Q: What are the two sequences?

A: The target is primosomal replication protein N from Betaproteobacteria: MNNRLQLSAVVIARDSLRYTPAGIAAVEFELEHRSTQTEADAARLVQLNLQAISFGAVALQVMALPLGAPSGEPGQQIQFEGFLAPARKGARLSVFHVTAVLGEPAAS

The starting binder is a nanobody, numbered sequentially rather than by an antibody scheme: DVQLVESGGGLVQAGGSLRVSCAASGRTSDVLRMGWFRQAPGKEREFVAAILWDFGIMYYADSVKGRFTISRDSAKNTVYLQMNSLKPEDTAVYYCAARTSGPIPGYDEERKYDYWGQGTQVTVSS

Modelled complex:
Amino acid sequence: MNNRLQLSAVVIARDSLRYTPAGIAAVEFELEHRSTQTEADAARLVQLNLQAISFGAVALQVMALPLGAPSGEPGQQIQFEGFLAPARKGARLSVFHVTAVLGEPAAS
Amino acid sequence: DVQLVESGGGLVQAGGSLRVSCAASGRTSDVLRMGWFRQAPGKEREFVAAILWDFGIMYYADSVKGRFTISRDSAKNTVYLQMNSLKPEDTAVYYCAARTSGPIPGYDEERKYDYWGQGTQVTVSS
């Protein structure tokens, strides 16, 4: 069964790079997504924030990304791929586990 | 709906060790990160250490790195702070804090923690 989310977003907050007890690089960060979506033939402005985490080489890639300002203003969004999981077993809050940075969107 | 109870504070001589504990109860499955802050008389509360619950990622203030160790016992929903090589400057009330909601970054920002314990006094004599 698929659990694959792709999302264009700006990294608006990021903790320092750390390591799991097993020695795997890890970074906790926050993503902000902004878009206009079409739903039932109506335009819908979407702004959402997601908690995210990455491990290993992807964590290093995330550490190198530009950090945007938290605001309602649009920023340059980068495409991310990963999966959603509870923040911990039994938690209601989901975290976006980013497993790939797909790159910058095309210049408009 | 999360309660935090600290224990283990006390009086200790400089160079000594002490372990403080914080037991979480209530809706503990929502606890994402737990941390320790401390406040000395006349000073602002400052960050000491934090642990991200699920993955065990640990953070320390520079002033305690190499001397203090944070750890957790998932079965007991308890975090520990092992304090070694204690200095008089470590004298403070030590507060346990928990984060249950919102964005994960900000491990050292007290406003990012939703629940707080009552504190436990640690006194280091010279």

Q: Where does it sit?

A: The binder's CDR1 lies along the target loop from Ala87 to Leu93. CDR2 reaches target strand residues including Arg18, Glu28 and Phe55, while CDR3 lies near the target's Asp15, Glu30 and Gln51. All structures and binding outcomes here are computed, and none has been measured.

Q: The first candidate has alanine in place of Gly102 and leucine in place of Ile104, in CDR3. The glycine's backbone hydrogen-bonds to target Gln51, and the isoleucine rests on target Glu28, Gln51 and Val95. Is predicted binding weaker or stronger?

A: Stronger, so this becomes the running best. Both new residues pack against target Gln51 and Leu93, and Leu104 now supplies the backbone bond to Gln51. Binder Leu32 also reaches Leu93, though binder Arg33 loses its salt bridge to target Asp15. Burying Leu93 may help, but neither change can be credited alone.

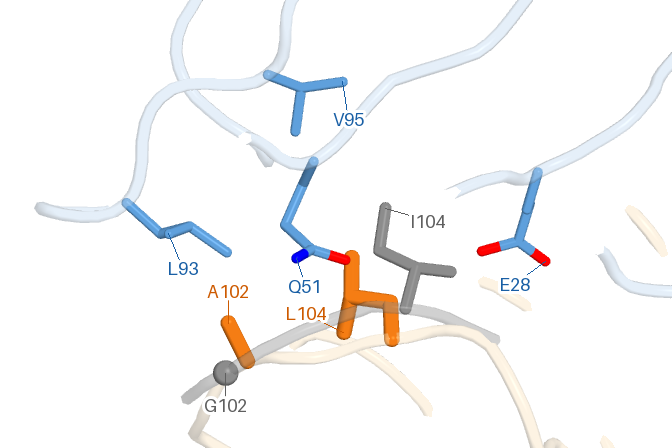
Alanine in place of Gly102 and leucine in place of Ile104 near target Gln51 and Leu93, with old side chains gray, new ones orange and target residues blue. Throughout, dashed lines are the polar contacts of just the one model drawn; the text goes by what most predictions agree on, which may be fewer bonds.

Q: Binder Phe55, in CDR2, sits against the target's Ile53, Phe55 and His97, and Ala102 against its Gln51 and Leu93. Do valine in place of Phe55 and asparagine in place of Ala102 improve complementarity?

A: No, predicted binding worsens. Valine reaches only target Phe55, asparagine keeps only Leu93, and binder Leu104 loses its hold on Gln51. A shrunken hydrophobic contact is one plausible cause, though either change could be responsible.

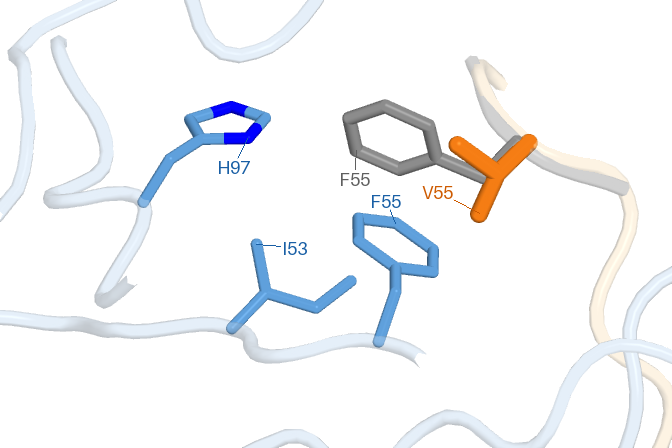
Valine in place of binder Phe55, with target Ile53, Phe55 and His97.

Q: Pro105 in CDR3 touches target Ala13, Phe29 and Glu30. With threonine there, would the binder be poorer?

A: No, it is predicted to be better, and the change is kept. Threonine retains Ala13 and Phe29 and trades Glu30 for target Asp15. A small polar side chain may suit this partly charged strand edge.

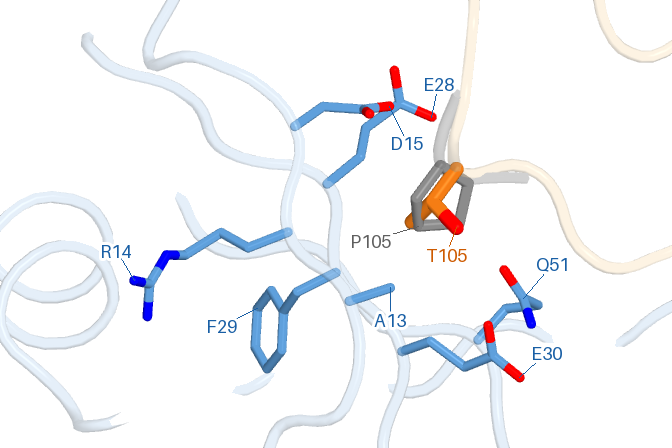
Threonine in place of Pro105, with target Ala13, Asp15, Phe29 and Glu30.

Q: Leu52 in CDR2 lies on target Glu28, and Leu104 on target Gln51 and Leu93. What is the expected affinity change with tyrosine in place of Leu52 and glutamine in place of Leu104?

A: A decrease. Tyrosine adds target Ile53, while glutamine keeps the backbone bond to Gln51 but gives up the leucine's packing. Losing that nonpolar cover may be the cost, although the tyrosine could contribute.

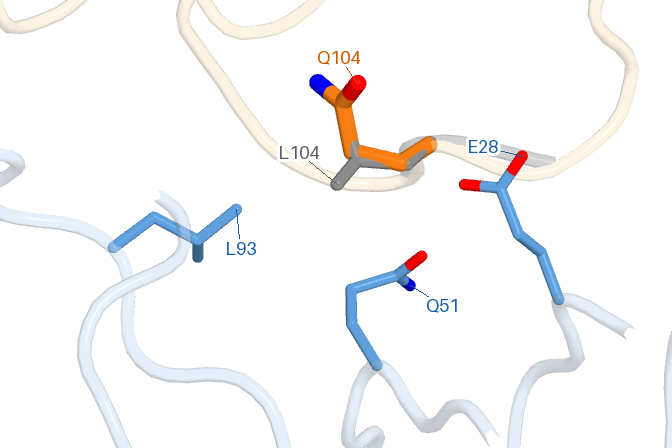
Glutamine in place of Leu104, with target Glu28, Gln51 and Leu93.

Q: Tyr107 in CDR3 leans on target Asp15. Weaker or stronger with aspartate in its place?

A: Weaker, in the prediction. Aspartate forms a salt bridge with target Arg18 but puts negative charge beside Asp15, and binder Tyr59 loses its hydrogen bond to target Glu28. Repulsion and the missing ring probably outweigh the new bridge.

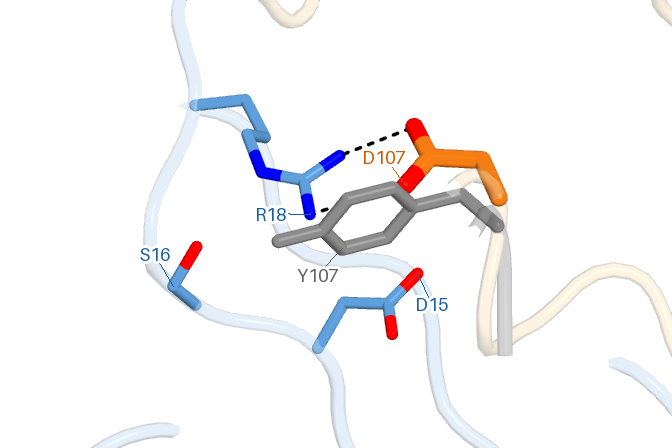
Aspartate in place of Tyr107, with target Asp15 and Arg18.

Q: Leu32 in CDR1 contacts target Ala87, Arg88 and Leu93, while Leu104 packs on target Gln51 and Leu93 and bonds to Gln51 through its backbone. Do tyrosine in place of Leu32 and proline in place of Leu104 improve the fit?

A: No, predicted binding is far worse, and the binder cannot be placed reliably, so there are no contacts to interpret. In principle, proline lacks a backbone hydrogen to donate and tyrosine might crowd the target loop.

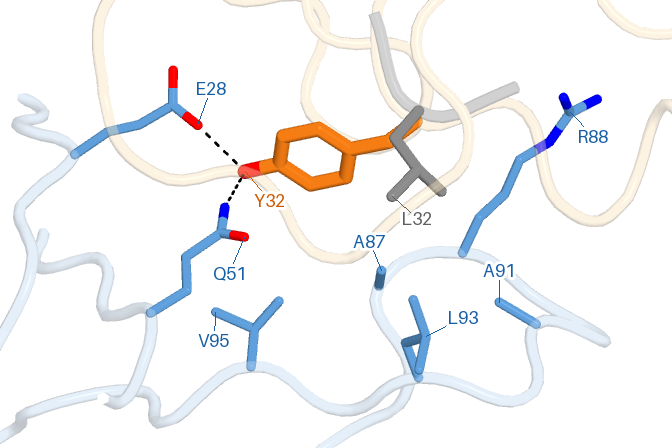
Tyrosine in place of Leu32, with target Ala87, Arg88 and Leu93.

Q: Tyr59 in CDR2 rests on target Asp15 and Arg18 and hydrogen-bonds to target Glu28. Suppose serine replaced it, and aspartate replaced Leu104 beside target Gln51 and Leu93. Would the binder be poorer?

A: Yes, far poorer by prediction. Serine bonds to Arg18 but loses Glu28. Aspartate bonds to Gln51, yet leaves Leu93 and sits near the like-charged target Glu30. Lost packing and repulsion could both matter.

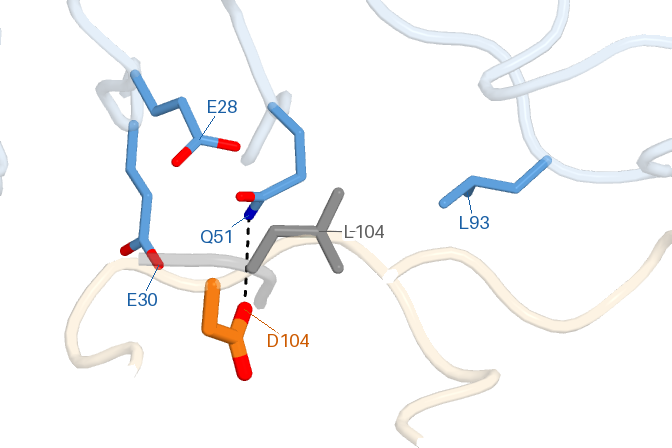
Aspartate in place of Leu104, with target Glu30, Gln51 and Leu93.

Q: What is the expected affinity change with phenylalanine in place of Tyr107, against target Asp15?

A: A decrease. The ring still lies on Asp15, so the contacts do not explain it. Tyrosine's hydroxyl may simply suit these polar surroundings.

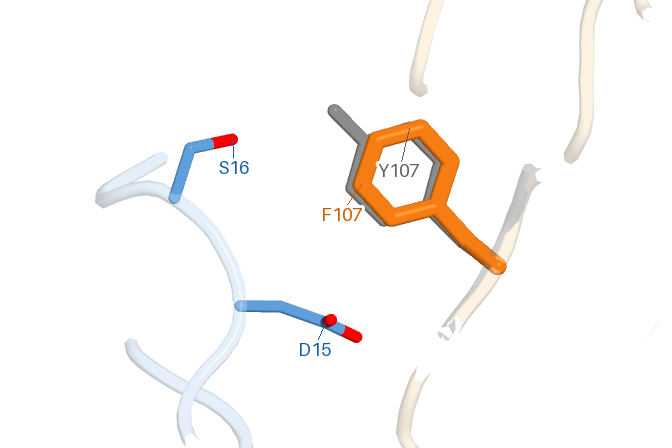
Phenylalanine in place of Tyr107, with target Asp15 and Ser16.

Q: Weaker or stronger with isoleucine in place of Leu32, which meets target Ala87, Arg88 and Leu93?

A: Stronger, as modelled, making this the running best. Isoleucine packs only on Ala87, and binder Asp30 gains a hydrogen bond to the backbone of target Arg92. Branching closer to the backbone may settle CDR1 more comfortably against the loop.

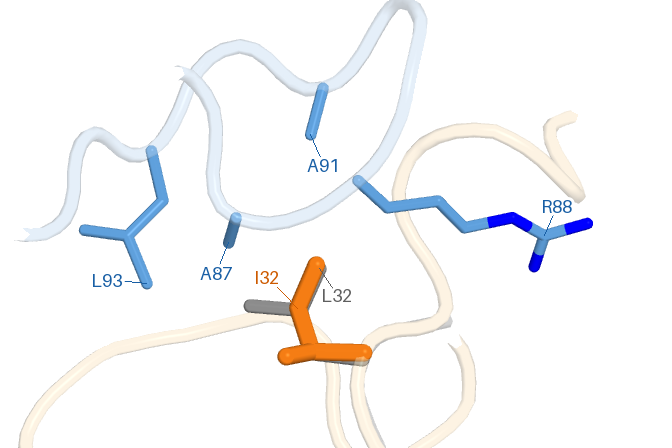
Isoleucine in place of Leu32, with target Ala87, Arg88 and Leu93.

Q: Pro103 in CDR3 only grazes target Glu30 and Gln51. Does alanine in its place improve complementarity?

A: No, predicted binding worsens greatly. Alanine just brushes Gln51, binder Ala102 loses target Gln51 and Leu93, and binder Tyr59 loses target Asp15. The proline's rigidity probably shapes the loop for its neighbors.

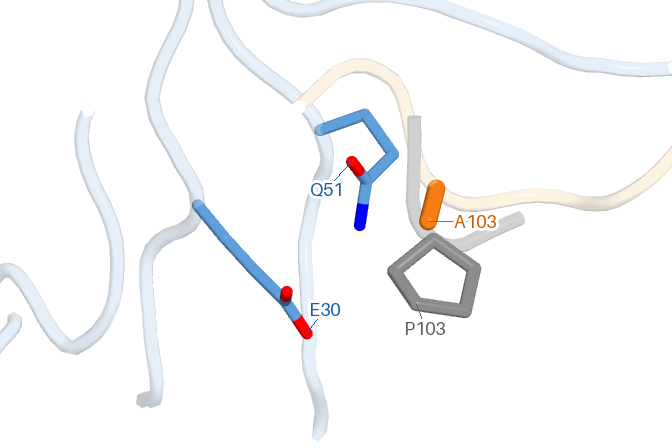
Alanine in place of Pro103, with target Glu30 and Gln51.

Q: Suppose histidine replaced Tyr59, which touches target Asp15, Arg18 and Glu28. Would the binder be poorer?

A: Yes, it is expected to be. Histidine keeps the Arg18 packing and Glu28 hydrogen bond but loses Asp15. Target Leu93 also slips away from binder Ala102 and Leu104, meeting binder Ile32 instead. The shorter side chain may shift how the binder sits.

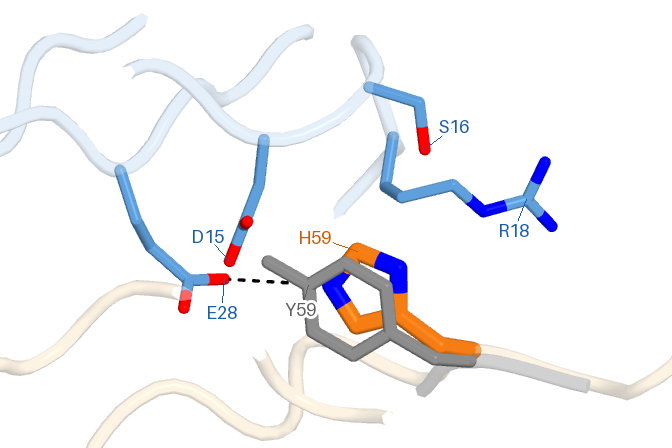
Histidine in place of Tyr59, with target Asp15, Arg18 and Glu28.

Q: What is the expected affinity change with arginine in place of Pro103, at the fringe of target Glu30 and Gln51?

A: A large decrease. Arginine makes a salt bridge with Glu30, but binder Ala102 and Tyr59 lose the same contacts as with alanine. This again suggests that loop shape matters more here than charge pairing.

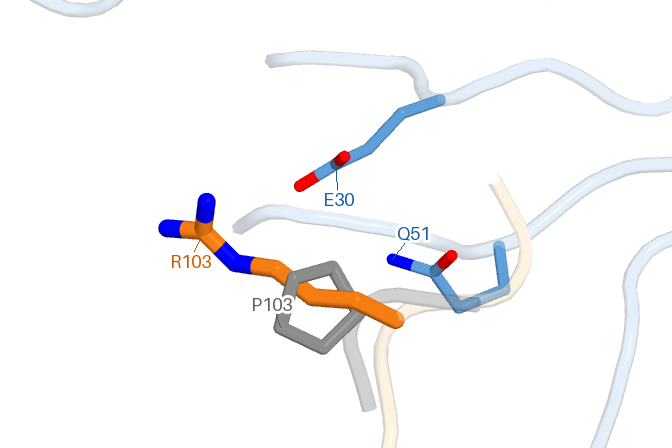
Arginine in place of Pro103, with target Glu30 and Gln51.

Q: Arg33 in CDR1 forms a salt bridge with target Glu28, and Asp54 in CDR2 lies against target Arg88. Weaker or stronger with lysine in place of Arg33 and glutamate in place of Asp54?

A: Predicted stronger, and both carry forward. Each keeps its charge and partner, while binder Ile57 gains target Thr20 and binder Tyr59 loses target Asp15. The altered reach may fit better, but the contacts do not show which change helps.

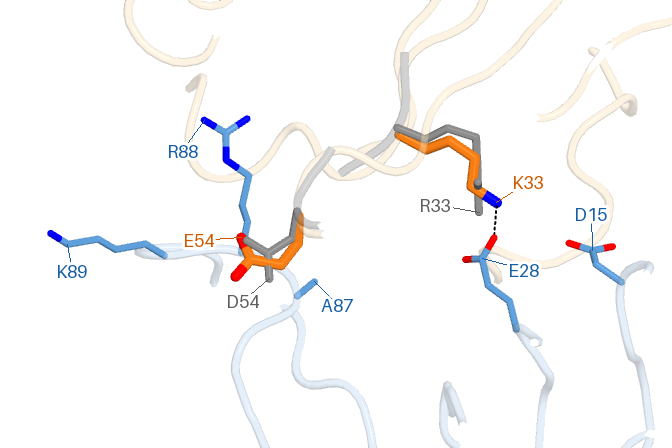
Lysine in place of Arg33 and glutamate in place of Asp54, with target Glu28 and Arg88.

Q: Thr105 touches target Ala13, Asp15 and Phe29, and Tyr107 touches Asp15. Do phenylalanine in place of Thr105 and leucine in place of Tyr107 improve complementarity?

A: No, computed binding is much worse. Phenylalanine spreads onto target Glu28 and Glu30, while leucine scarcely reaches Asp15. Binder Met58 loses its backbone bond to target Arg18, and binder Leu104 trades target Leu93 for Val95. Nonpolar bulk among acids may be unfavorable, though losing the tyrosine could also account for much of it.

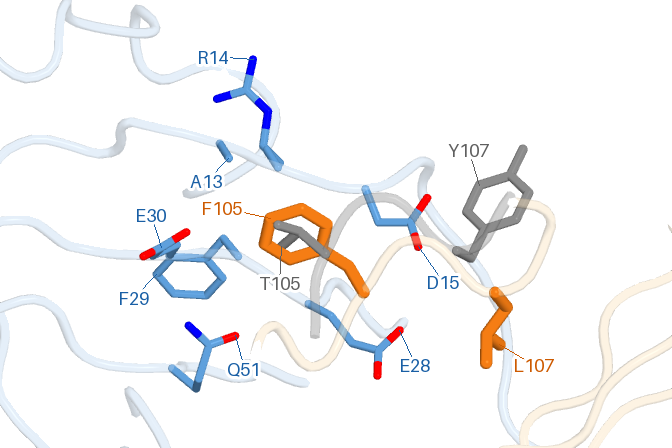
Phenylalanine in place of Thr105 and leucine in place of Tyr107, with target Asp15, Glu28 and Glu30.

Q: Ile57 in CDR2 covers target Arg18, Thr20 and Ala26. With leucine there, would the binder be poorer?

A: No, it is predicted to be about as good, and the running best stands. Leucine covers the same residues, although binder Met58 loses its backbone bond to Arg18. Either shape seems to fit.

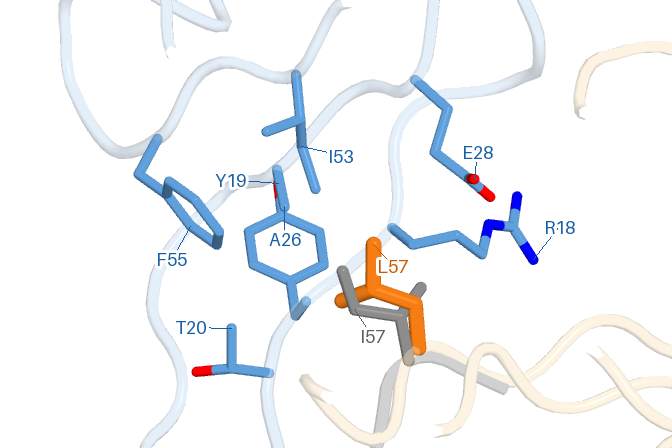
Leucine in place of Ile57, with target Arg18, Thr20 and Ala26.

Q: Ser29 in CDR1 touches target Gly90 and hydrogen-bonds to its backbone, while Gly56 in CDR2 hardly meets target Pro21. What is the expected affinity change with glutamate in place of Ser29 and tryptophan in place of Gly56?

A: None to speak of, so neither is kept. Glutamate stays against Gly90 without the bond, and tryptophan packs on Pro21. The effects may cancel, or both may be small.

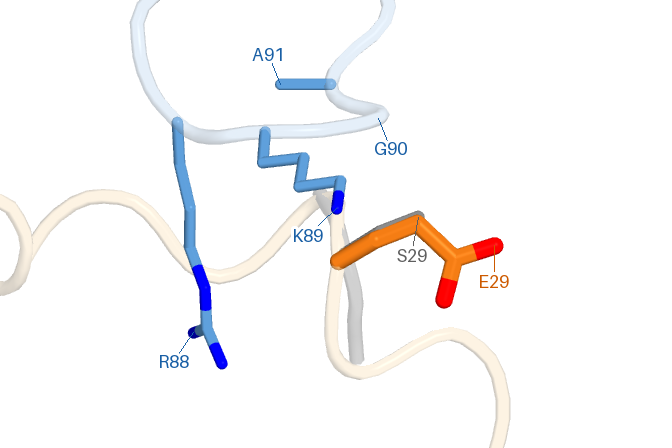
Glutamate in place of Ser29, with target Lys89 and Gly90.

Q: Which design is best overall?

A: The one carrying Ile32, Lys33, Glu54, Ala102, Leu104 and Thr105. It has a confidently modelled interface and is predicted to bind far better than the start.

Its sequence is: DVQLVESGGGLVQAGGSLRVSCAASGRTSDVIKMGWFRQAPGKEREFVAAILWEFGIMYYADSVKGRFTISRDSAKNTVYLQMNSLKPEDTAVYYCAARTSAPLTGYDEERKYDYWGQGTQVTVSS

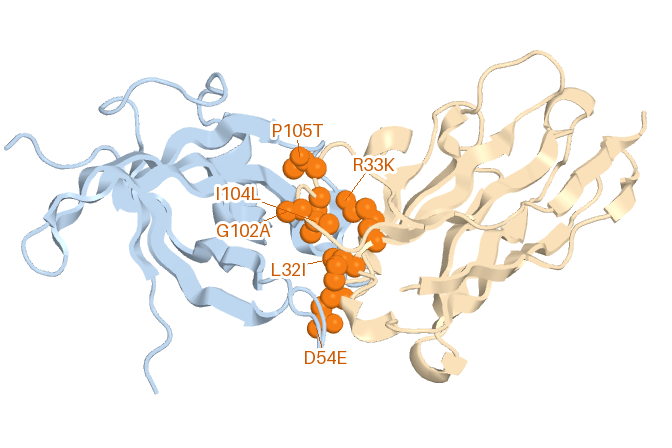
The final complex, with the target pale blue, the binder pale orange and side chains that differ from the start as orange spheres.

Q: What does this target want from a binder?

A: In CDR3, the predictions favor proline at 103, apparently for shape, threonine at 105 near target Ala13 and Phe29, and tyrosine at 107 against target Asp15. Alanine at 102 and leucine at 104 suit the patch around target Gln51 and Leu93, though they were introduced together.

In CDR1 and CDR2, they favor isoleucine at 32 against target Ala87, and lysine at 33 with glutamate at 54, facing target Glu28 and Arg88 respectively. Tyrosine at 59 spans target Arg18 and Glu28, and position 57 takes isoleucine or leucine. Phenylalanine at 55 covers target Ile53, Phe55 and His97, although its value was never isolated.

The predictions argue against replacing binder Pro103, Tyr59 or Tyr107 and, less certainly, against polar residues or proline at 104 and aromatic bulk at 32 or 105. They do not reward a new salt bridge that costs packing or loop shape.